Student: Which surface of the target, the bacterial transcriptional activator HxlR, does this 88-residue minibinder cover?

Target: MECKEVDSRPFSYTMSLIDGKWKMHILFWLWRRDVLRYNELKRSLDGVTHKMLSNQLKELEQDRLIIRNEYPQIPPKVEYSLSEKGKSLMPVLHEICHWGKKHIDEEF

Starting binder: SDDDEDLTEEEKIFADAFVGYLYDNAPEYLEFFDDVMVKFVKGIAKKLAKLDDDEDEKMEKLMEKAAKAIVAYVETGDEKVLEKVLKQ

Here is the predicted structure of the unmutated complex.
């Protein structure tokens, strides 16, 4: 409501953070599971290549939507999770999911 | 100086991919992880990051080859098996 009455900059900003084939899927899975390792994410994202996943994770981290937690241990352990900024986006993703749930079953 | 072991952000994520591969495919060898294997993982990460999106099968084959080299290194103590993979 208020957003459509202003300019497009807030919308464009948000799209710049989540634009990408896999970014919203990554955020969704991290929201569901709290913490995932790289290969757990890859298995959850059917069809993603290593190059695409690596690039999408890099951009999400640069945009501070996710955190890459590196633990100093043997064997080495690295985990991905939502940042506080990433968590604050989840109400938006929830509404996307709600809309999808409402409409997915209306097709034949 | 010569921080060849410093990884870019992208290379760090490819290191995550290879370590994840080891957890899935050679977990029993991870308890023997040492500084030589840490350096090797960084080298593999750099090689993976140089491959393009249409080379995903090549990335998987490199990780398989690298994991076999780690197994051989753990069993024999011979660092040359790791160096051979990095030279290719």
């Amino acid at each position: 409501m208020e957003c459509k009455e202003v300019d497009s900059r807030p919308f464009s900003y948000t799209m710049s953070l989540i634009d990408g084939k896999w970014k919203m899927h990554i955020l969704f899975w991290l929201w569901r599971r709290d913490v995932l390792r790289y290969n757990e994410l890859k298995r959850s994202l059917d069809g993603v290549t290593h190059k695409m996943l690596s690039n999408q994770l890099k951009e999400l981290e640069q945009d501070r939507l996710i955190i890459r937690n590196e633990y100093p241990q043997i064997p080495p352990k690295v985990e991905y999770s939502l940042s506080e900024k990433g968590k604050s986006l989840m109400p938006v993703l929830h509404e996307i999911c709600h809309w999808g749930k409402k409409h997915i079953d209306e097709e034949f | 100086s010569d921080d060849d072991e410093d990884l870019t952000e992208e290379e760090k994520i490819f290191a995550d991919a290879f370590v994840g591969y080891l957890y899935d495919n050679a977990p029993e060898y991870l308890e023997f992880f040492d500084d030589v294997m840490v350096k090797f993982v960084k080298g593999i990460a750099k090689k993976l990051a140089k491959l393009d999106d249409d080379e995903d099968e090549k990335m998987e084959k490199l990780m398989e080859k690298a994991a076999k080299a780690i197994v051989a290194y753990v069993e024999t103590g011979d660092e040359k098996v790791l160096e051979k993979v990095l030279k290719q």

Tutor: A largely basic patch. Binder helix 1 lies across the target's helical residues Y38, N39, S54 and K58 and reaches strand residues R68 and V78. Helix 4 meets the target's H50, while helix 2 and the following loop meet the target loop around P75. All structures and effects on binding here are computed predictions, not laboratory measurements.

Student: Binder G20, in helix 1, hydrogen-bonds to the target's N39 through its backbone. Is G20→D a predicted upgrade or downgrade?

Tutor: An upgrade, so it enters the working design. D20 forms a salt bridge with the target's R37 and hydrogen-bonds to both the side chain and backbone of N39, although binder D24 gives up its own bond to N39. A short carboxylate probably suits this basic, polar spot, where glycine has no side chain to offer.

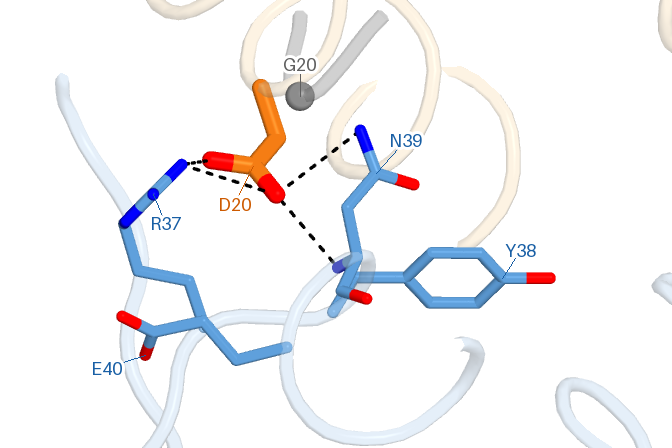
G20→D beside target R37 and N39, with the old side chain gray, the new one orange and target residues blue. The close-ups each come from a single predicted structure, whose polar contacts are dashed; only those that persist from model to model count as bonds in the text.

Student: Binder I13, in helix 1, nestles among the target's Y38, S54, L57 and K58. Is binding predicted to improve with I13→L?

Tutor: No, it worsens. Leucine keeps S54 and K58 but loses Y38 and L57, and binder E9 lets go of the target's K58 and Q62. Isoleucine branches nearer the backbone, which may fit this hollow better.

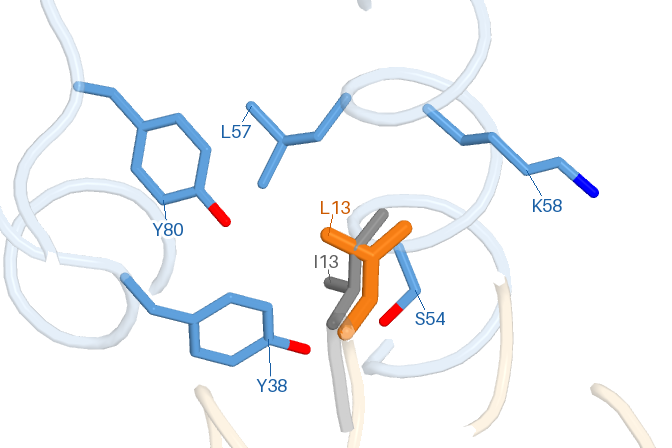
I13→L among target Y38, S54, L57 and K58.

Student: In helix 1, E9 touches the target's K58 and hydrogen-bonds to Q62, while F14 rests against H50, K51 and S54. Do E9→P and F14→Y together reduce predicted affinity?

Tutor: Yes, it seems to decrease. P9 retains K58 but cannot make the bond to Q62. Y14 gains a hydrogen bond to S54 and loses K51. Either mutation could be responsible.

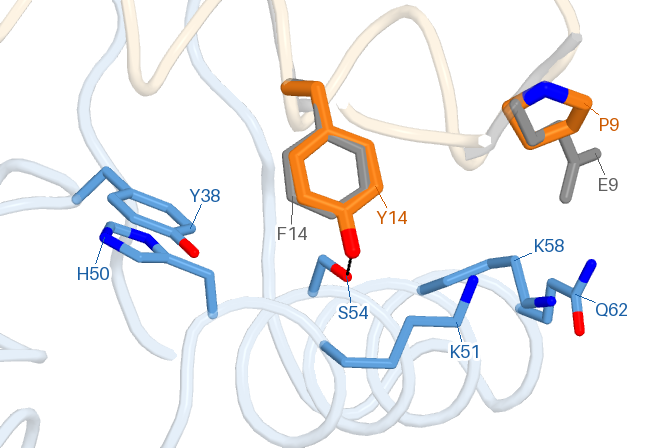
E9→P and F14→Y with target H50, K51, S54, K58 and Q62.

Student: Also in helix 1, D16 forms a salt bridge with the target's R68 and touches V78, and D24 pairs with R37 and R43. Can D16→K with D24→E be regarded as beneficial in the model?

Tutor: No, it is severely detrimental, and the binder finds no reliable placement. Lysine facing arginine would turn attraction into repulsion, so D16→K is the natural suspect, but this variant cannot separate the mutations.

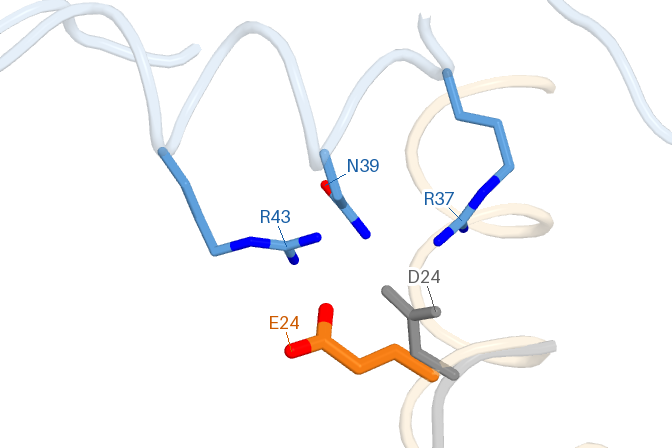
D24→E near target R37, N39 and R43, with the variant laid onto the earlier design's pose.

Student: T8, in the loop before helix 1, has no lasting contact with the target. Is the T8→S variant expected to hold on more tightly?

Tutor: Seemingly not; its grip stays similar, and T8 remains. Serine makes no lasting contact either, so the missing methyl group probably matters little.

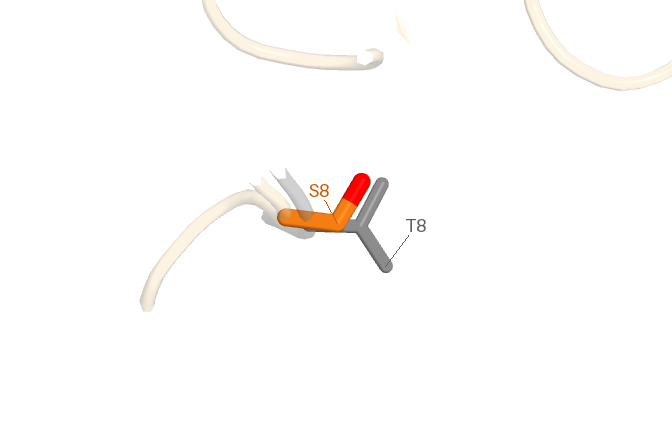
T8→S, with no target residue close enough to be drawn.

Student: E9 meets the target's K58 and Q62, and I13 sits among Y38, S54, L57 and K58. Does the model rate E9→L with I13→L an upgrade or a downgrade?

Tutor: A downgrade. L9 touches K58 and Q62 without the hydrogen bond. L13 keeps L57 this time and reaches Y80, but again misses Y38. Since I13→L is unfavorable alone, the effect of E9→L stays unclear.

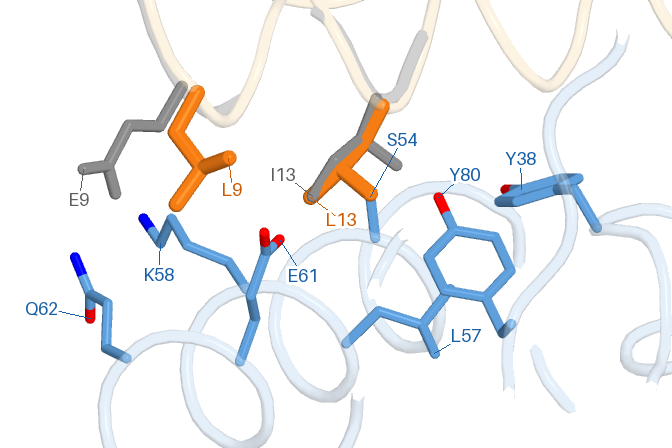
E9→L and I13→L with target Y38, L57, K58, Q62 and Y80.

Student: Binder D20 pairs with the target's R37 and hydrogen-bonds to N39. Does D20→K give better predicted binding?

Tutor: No, far worse, with no trustworthy arrangement of the complex. Lysine cannot accept those hydrogen bonds, and its positive charge is probably repelled by R37.

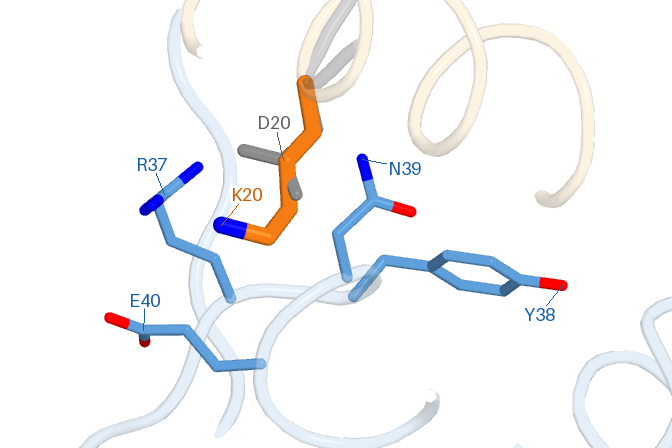
D20→K near target R37 and N39, with the variant laid onto the earlier design's pose.

Student: A49, in binder helix 3, hydrogen-bonds through its backbone to the target's K51. Does A49→I lower the computed affinity?

Tutor: Yes, it appears to fall. The backbone bond survives, but binder E10 loses its salt bridge with K51, and E9 its contact with the target's K58. The added bulk may nudge helix 1 without gaining anything itself.

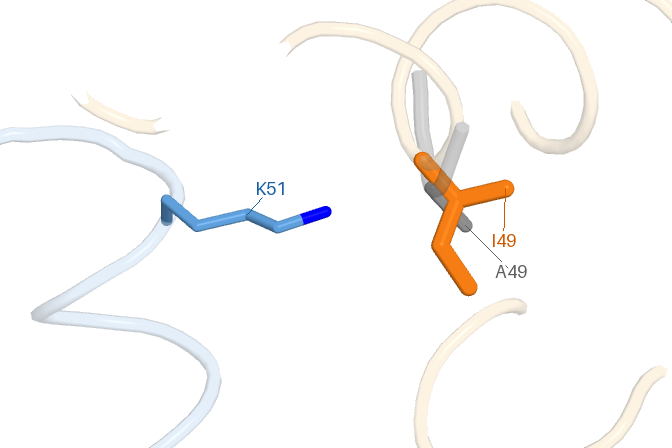
A49→I beside target K51.

Student: F14 lies against the target's H50, K51 and S54, and D20 engages R37 and N39. Is F14→Y with D20→H predicted to help?

Tutor: No, it is strongly detrimental, and the model cannot place the binder with confidence. Histidine lacks the negative charge that pairs with R37, a plausible cause, though F14→Y may contribute too.

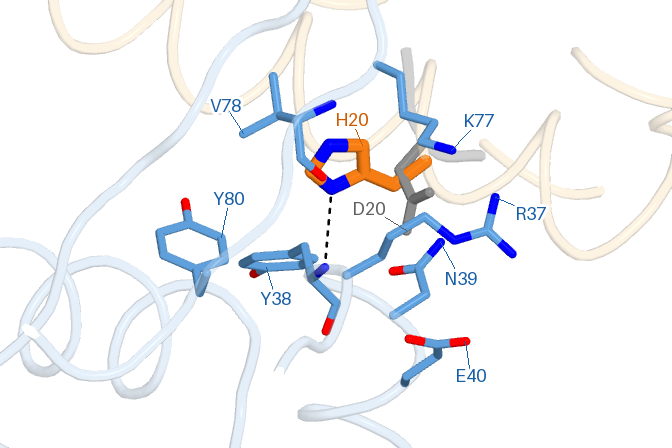
D20→H near target R37, N39, K77 and V78.

Student: D20 again, with its links to the target's R37 and N39: does the modelled D20→V variant hold on more tightly?

Tutor: Seemingly not; its grip loosens greatly, and no dependable binding position emerges. Valine is near aspartate in size, but its side chain offers neither charge nor hydrogen bonds, so filling the space appears insufficient.

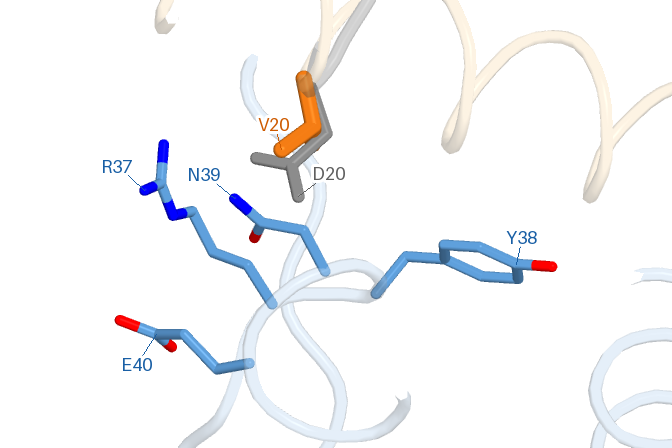
D20→V beside target R37, Y38 and N39.

Student: Binder A17, in helix 1, sits against the target's Y38. Is A17→T an upgrade or a downgrade for predicted binding?

Tutor: A large downgrade. Threonine still touches Y38, while binder E9 loses its hydrogen bond to the target's Q62. That hardly explains so big a drop; perhaps a branched, polar side chain fits poorly this close to the ring.

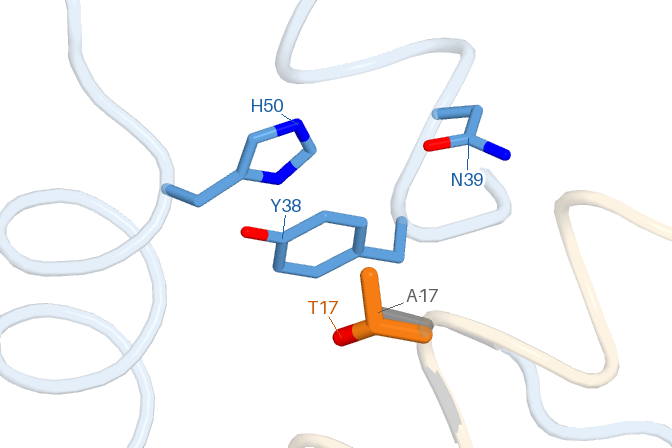
A17→T with target Y38, N39 and H50.

Student: At that same contact with the target's Y38, is binding expected to be better with A17→S?

Tutor: No, worse, though less so than with threonine. Again Y38 stays in contact and the E9 bond to Q62 disappears. Even one added hydroxyl seems unwelcome, and both replacements favor a helix less than alanine does.

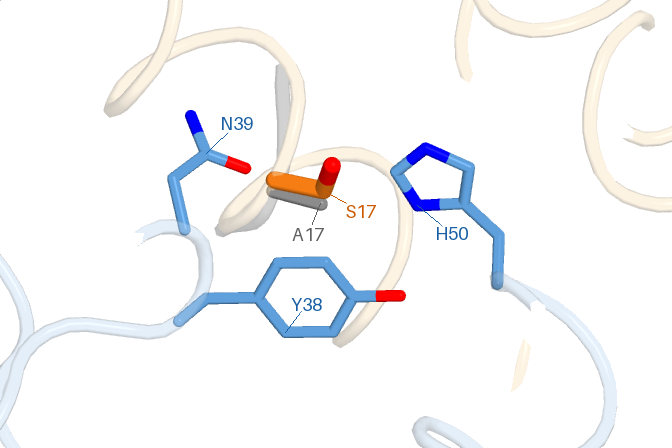
A17→S with target Y38, N39 and H50.

Student: K12, in helix 1, has no stable target contact in the working design. Does K12→Q reduce predicted affinity?

Tutor: No, affinity seems to increase, and Q12 joins D20 in the working design. Glutamine settles against the target's R68. Removing a positive charge near that arginine probably eases repulsion.

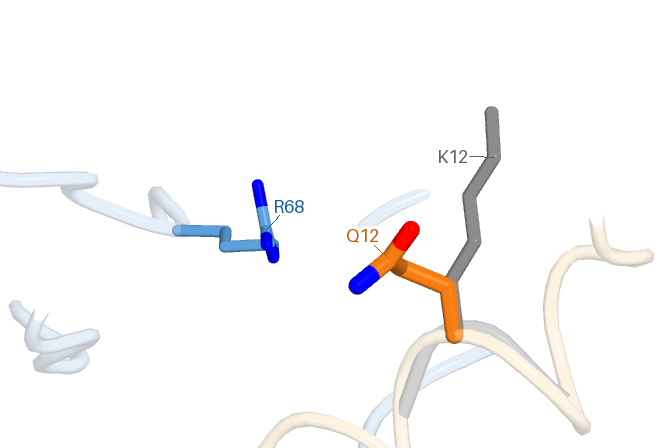
K12→Q beside target R68.

Student: D24 forms salt bridges with the target's R37 and R43. Can D24→E on its own be counted as beneficial in the model?

Tutor: Yes, and it is carried forward. E24 keeps both bridges and also lies along R37, although binder I13 slips off the target's L57. The longer side chain likely reaches the arginines more comfortably. This strengthens the suspicion that D16→K spoils the earlier pair.

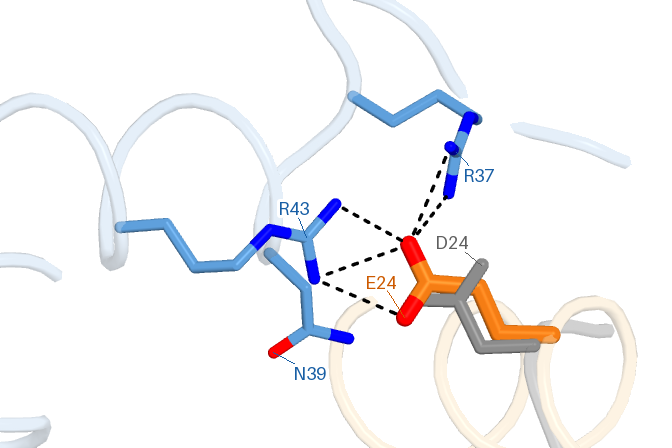
D24→E with target R37, N39 and R43.

Student: F14 contacts the target's H50, K51 and S54, and M59, in helix 4, also touches H50. With F14→L and M59→A, is the predicted hold tighter?

Tutor: Seemingly yes, and both enter the working design. L14 touches only S54, and A59 still meets H50. Binder I13 regains the target's L57, while binder L51 loses its backbone bond to the target's K51. Smaller side chains may let the helices seat better, but neither mutation can be credited alone.

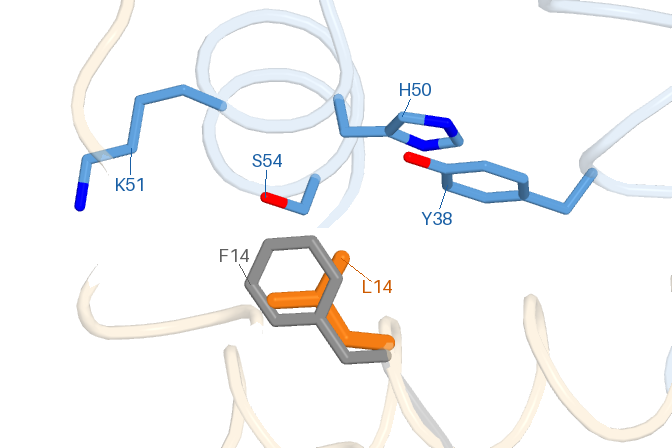
F14→L near target H50, K51 and S54.

Student: In helix 1, E10 pairs with the target's K51, while A17 touches Y38 and bonds through its backbone to N39. Is E10→Y with A17→L a computed upgrade or downgrade?

Tutor: A steep downgrade. Y10 trades its salt bridge for contact with S54 and N55. L17 touches Y38 and H50 but loses the N39 bond. Binder A59 leaves H50, and E60 loses a salt bridge with the target's K42. Crowding at 17 would fit the earlier variants, though the lost charge at 10 may matter too.

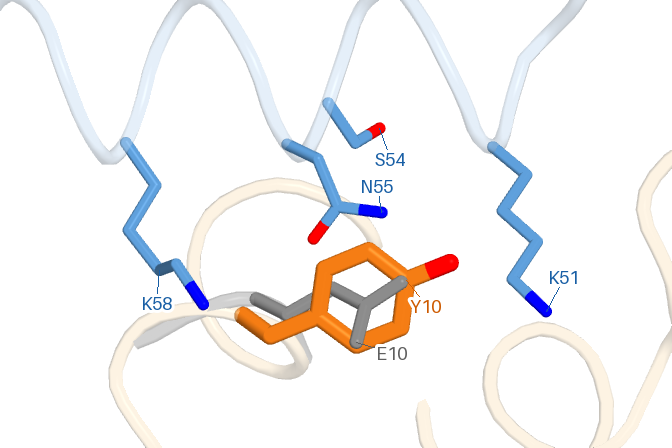
E10→Y with target K51, S54, N55 and K58.

Student: D16 pairs with the target's R68 and touches V78. Y23, also in helix 1, lies against P75 and K77 and hydrogen-bonds to the P75 backbone. Do D16→W and Y23→L improve predicted binding?

Tutor: No, it gets worse. W16 spreads over the target's E70, P76, K77 and V78 and hydrogen-bonds to E70, but the R68 salt bridge is gone. L23 keeps its neighbors without the hydrogen bond, and binder F33 shifts from I74 and P75 to P76. The added surface apparently cannot repay these losses, whichever mutation matters more.

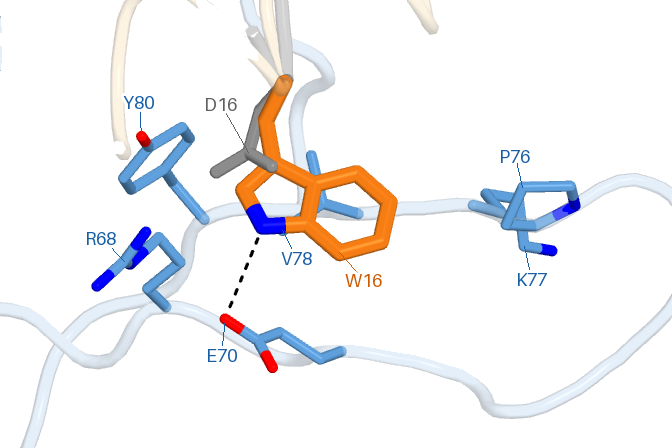
D16→W with target R68, E70, P76, K77 and V78.

Student: D56, in helix 4, pairs with the target's K42, touches T49 and hydrogen-bonds to the H50 backbone. Does D56→W reduce modelled affinity?

Tutor: Yes, it seems to drop sharply. Tryptophan retains only T49, and binder E60 no longer rests against H50. A bulky, uncharged ring probably cannot replace a compact carboxylate that serves both a lysine and a backbone amide.

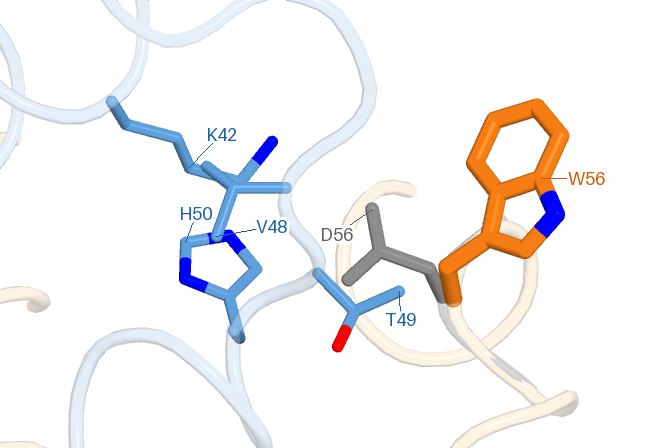
D56→W with target K42, T49 and H50.

Student: Binder D20 still holds the target's R37 and N39. Is D20→W expected to benefit engagement?

Tutor: No, it is detrimental, though less so than lysine or valine. W20 loses the salt bridge and the N39 bonds, but lies against R37 and K77 and hydrogen-bonds to the V78 backbone. These substitutes may partly compensate.

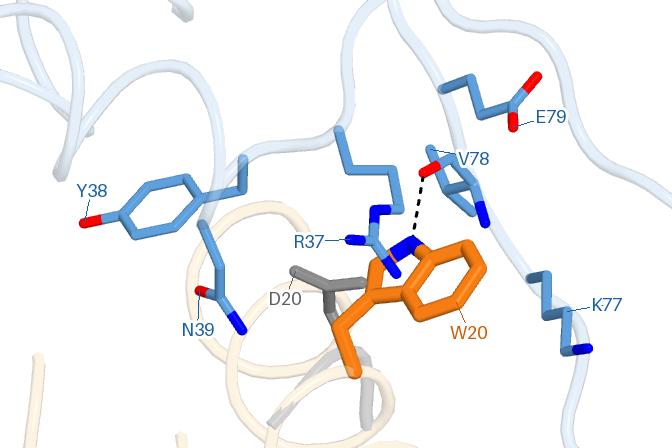
D20→W with target R37, N39, K77 and V78.

Student: Which design comes out best overall?

Tutor: The one carrying K12→Q, F14→L, G20→D, D24→E and M59→A. It is predicted to bind far better than the start, with a confidently modelled interface.

Final binder: SDDDEDLTEEEQILADAFVDYLYENAPEYLEFFDDVMVKFVKGIAKKLAKLDDDEDEKAEKLMEKAAKAIVAYVETGDEKVLEKVLKQ

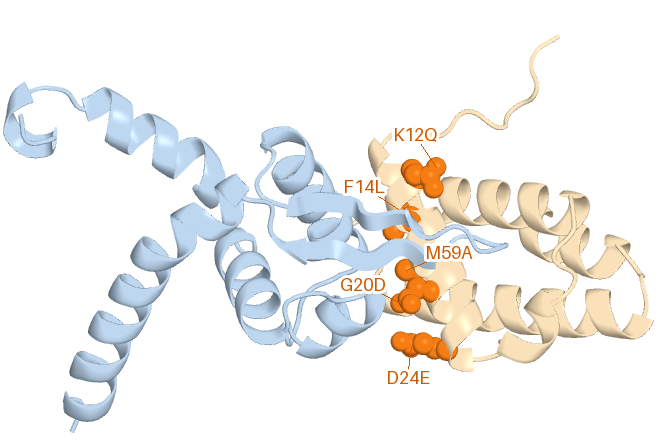
The final complex, with the target pale blue, the binder pale orange and side chains that differ from the start as orange spheres.

Student: So what does this target want from a binder?

Tutor: The predictions favor acidic side chains facing its basic residues: aspartate at binder position 20 for R37 and N39, glutamate at 24 for R37 and R43, and aspartate at 56 for K42 and the H50 backbone. D16 opposite R68 and E10 opposite K51 fit that pattern, though neither is changed alone. Near R68, neutral glutamine at 12 is preferred to lysine.

Against the target's Y38, they favor isoleucine at 13 and alanine at 17. The smaller pair L14 and A59 suits the region around H50 and S54, while Y23, L30 and F33 cover the P75 loop.

They disfavor positive charges facing the arginines, anything tried that is larger than alanine at 17, isoleucine at 49, and trading a well-placed carboxylate for a hydrophobic side chain, even one that touches more of the target.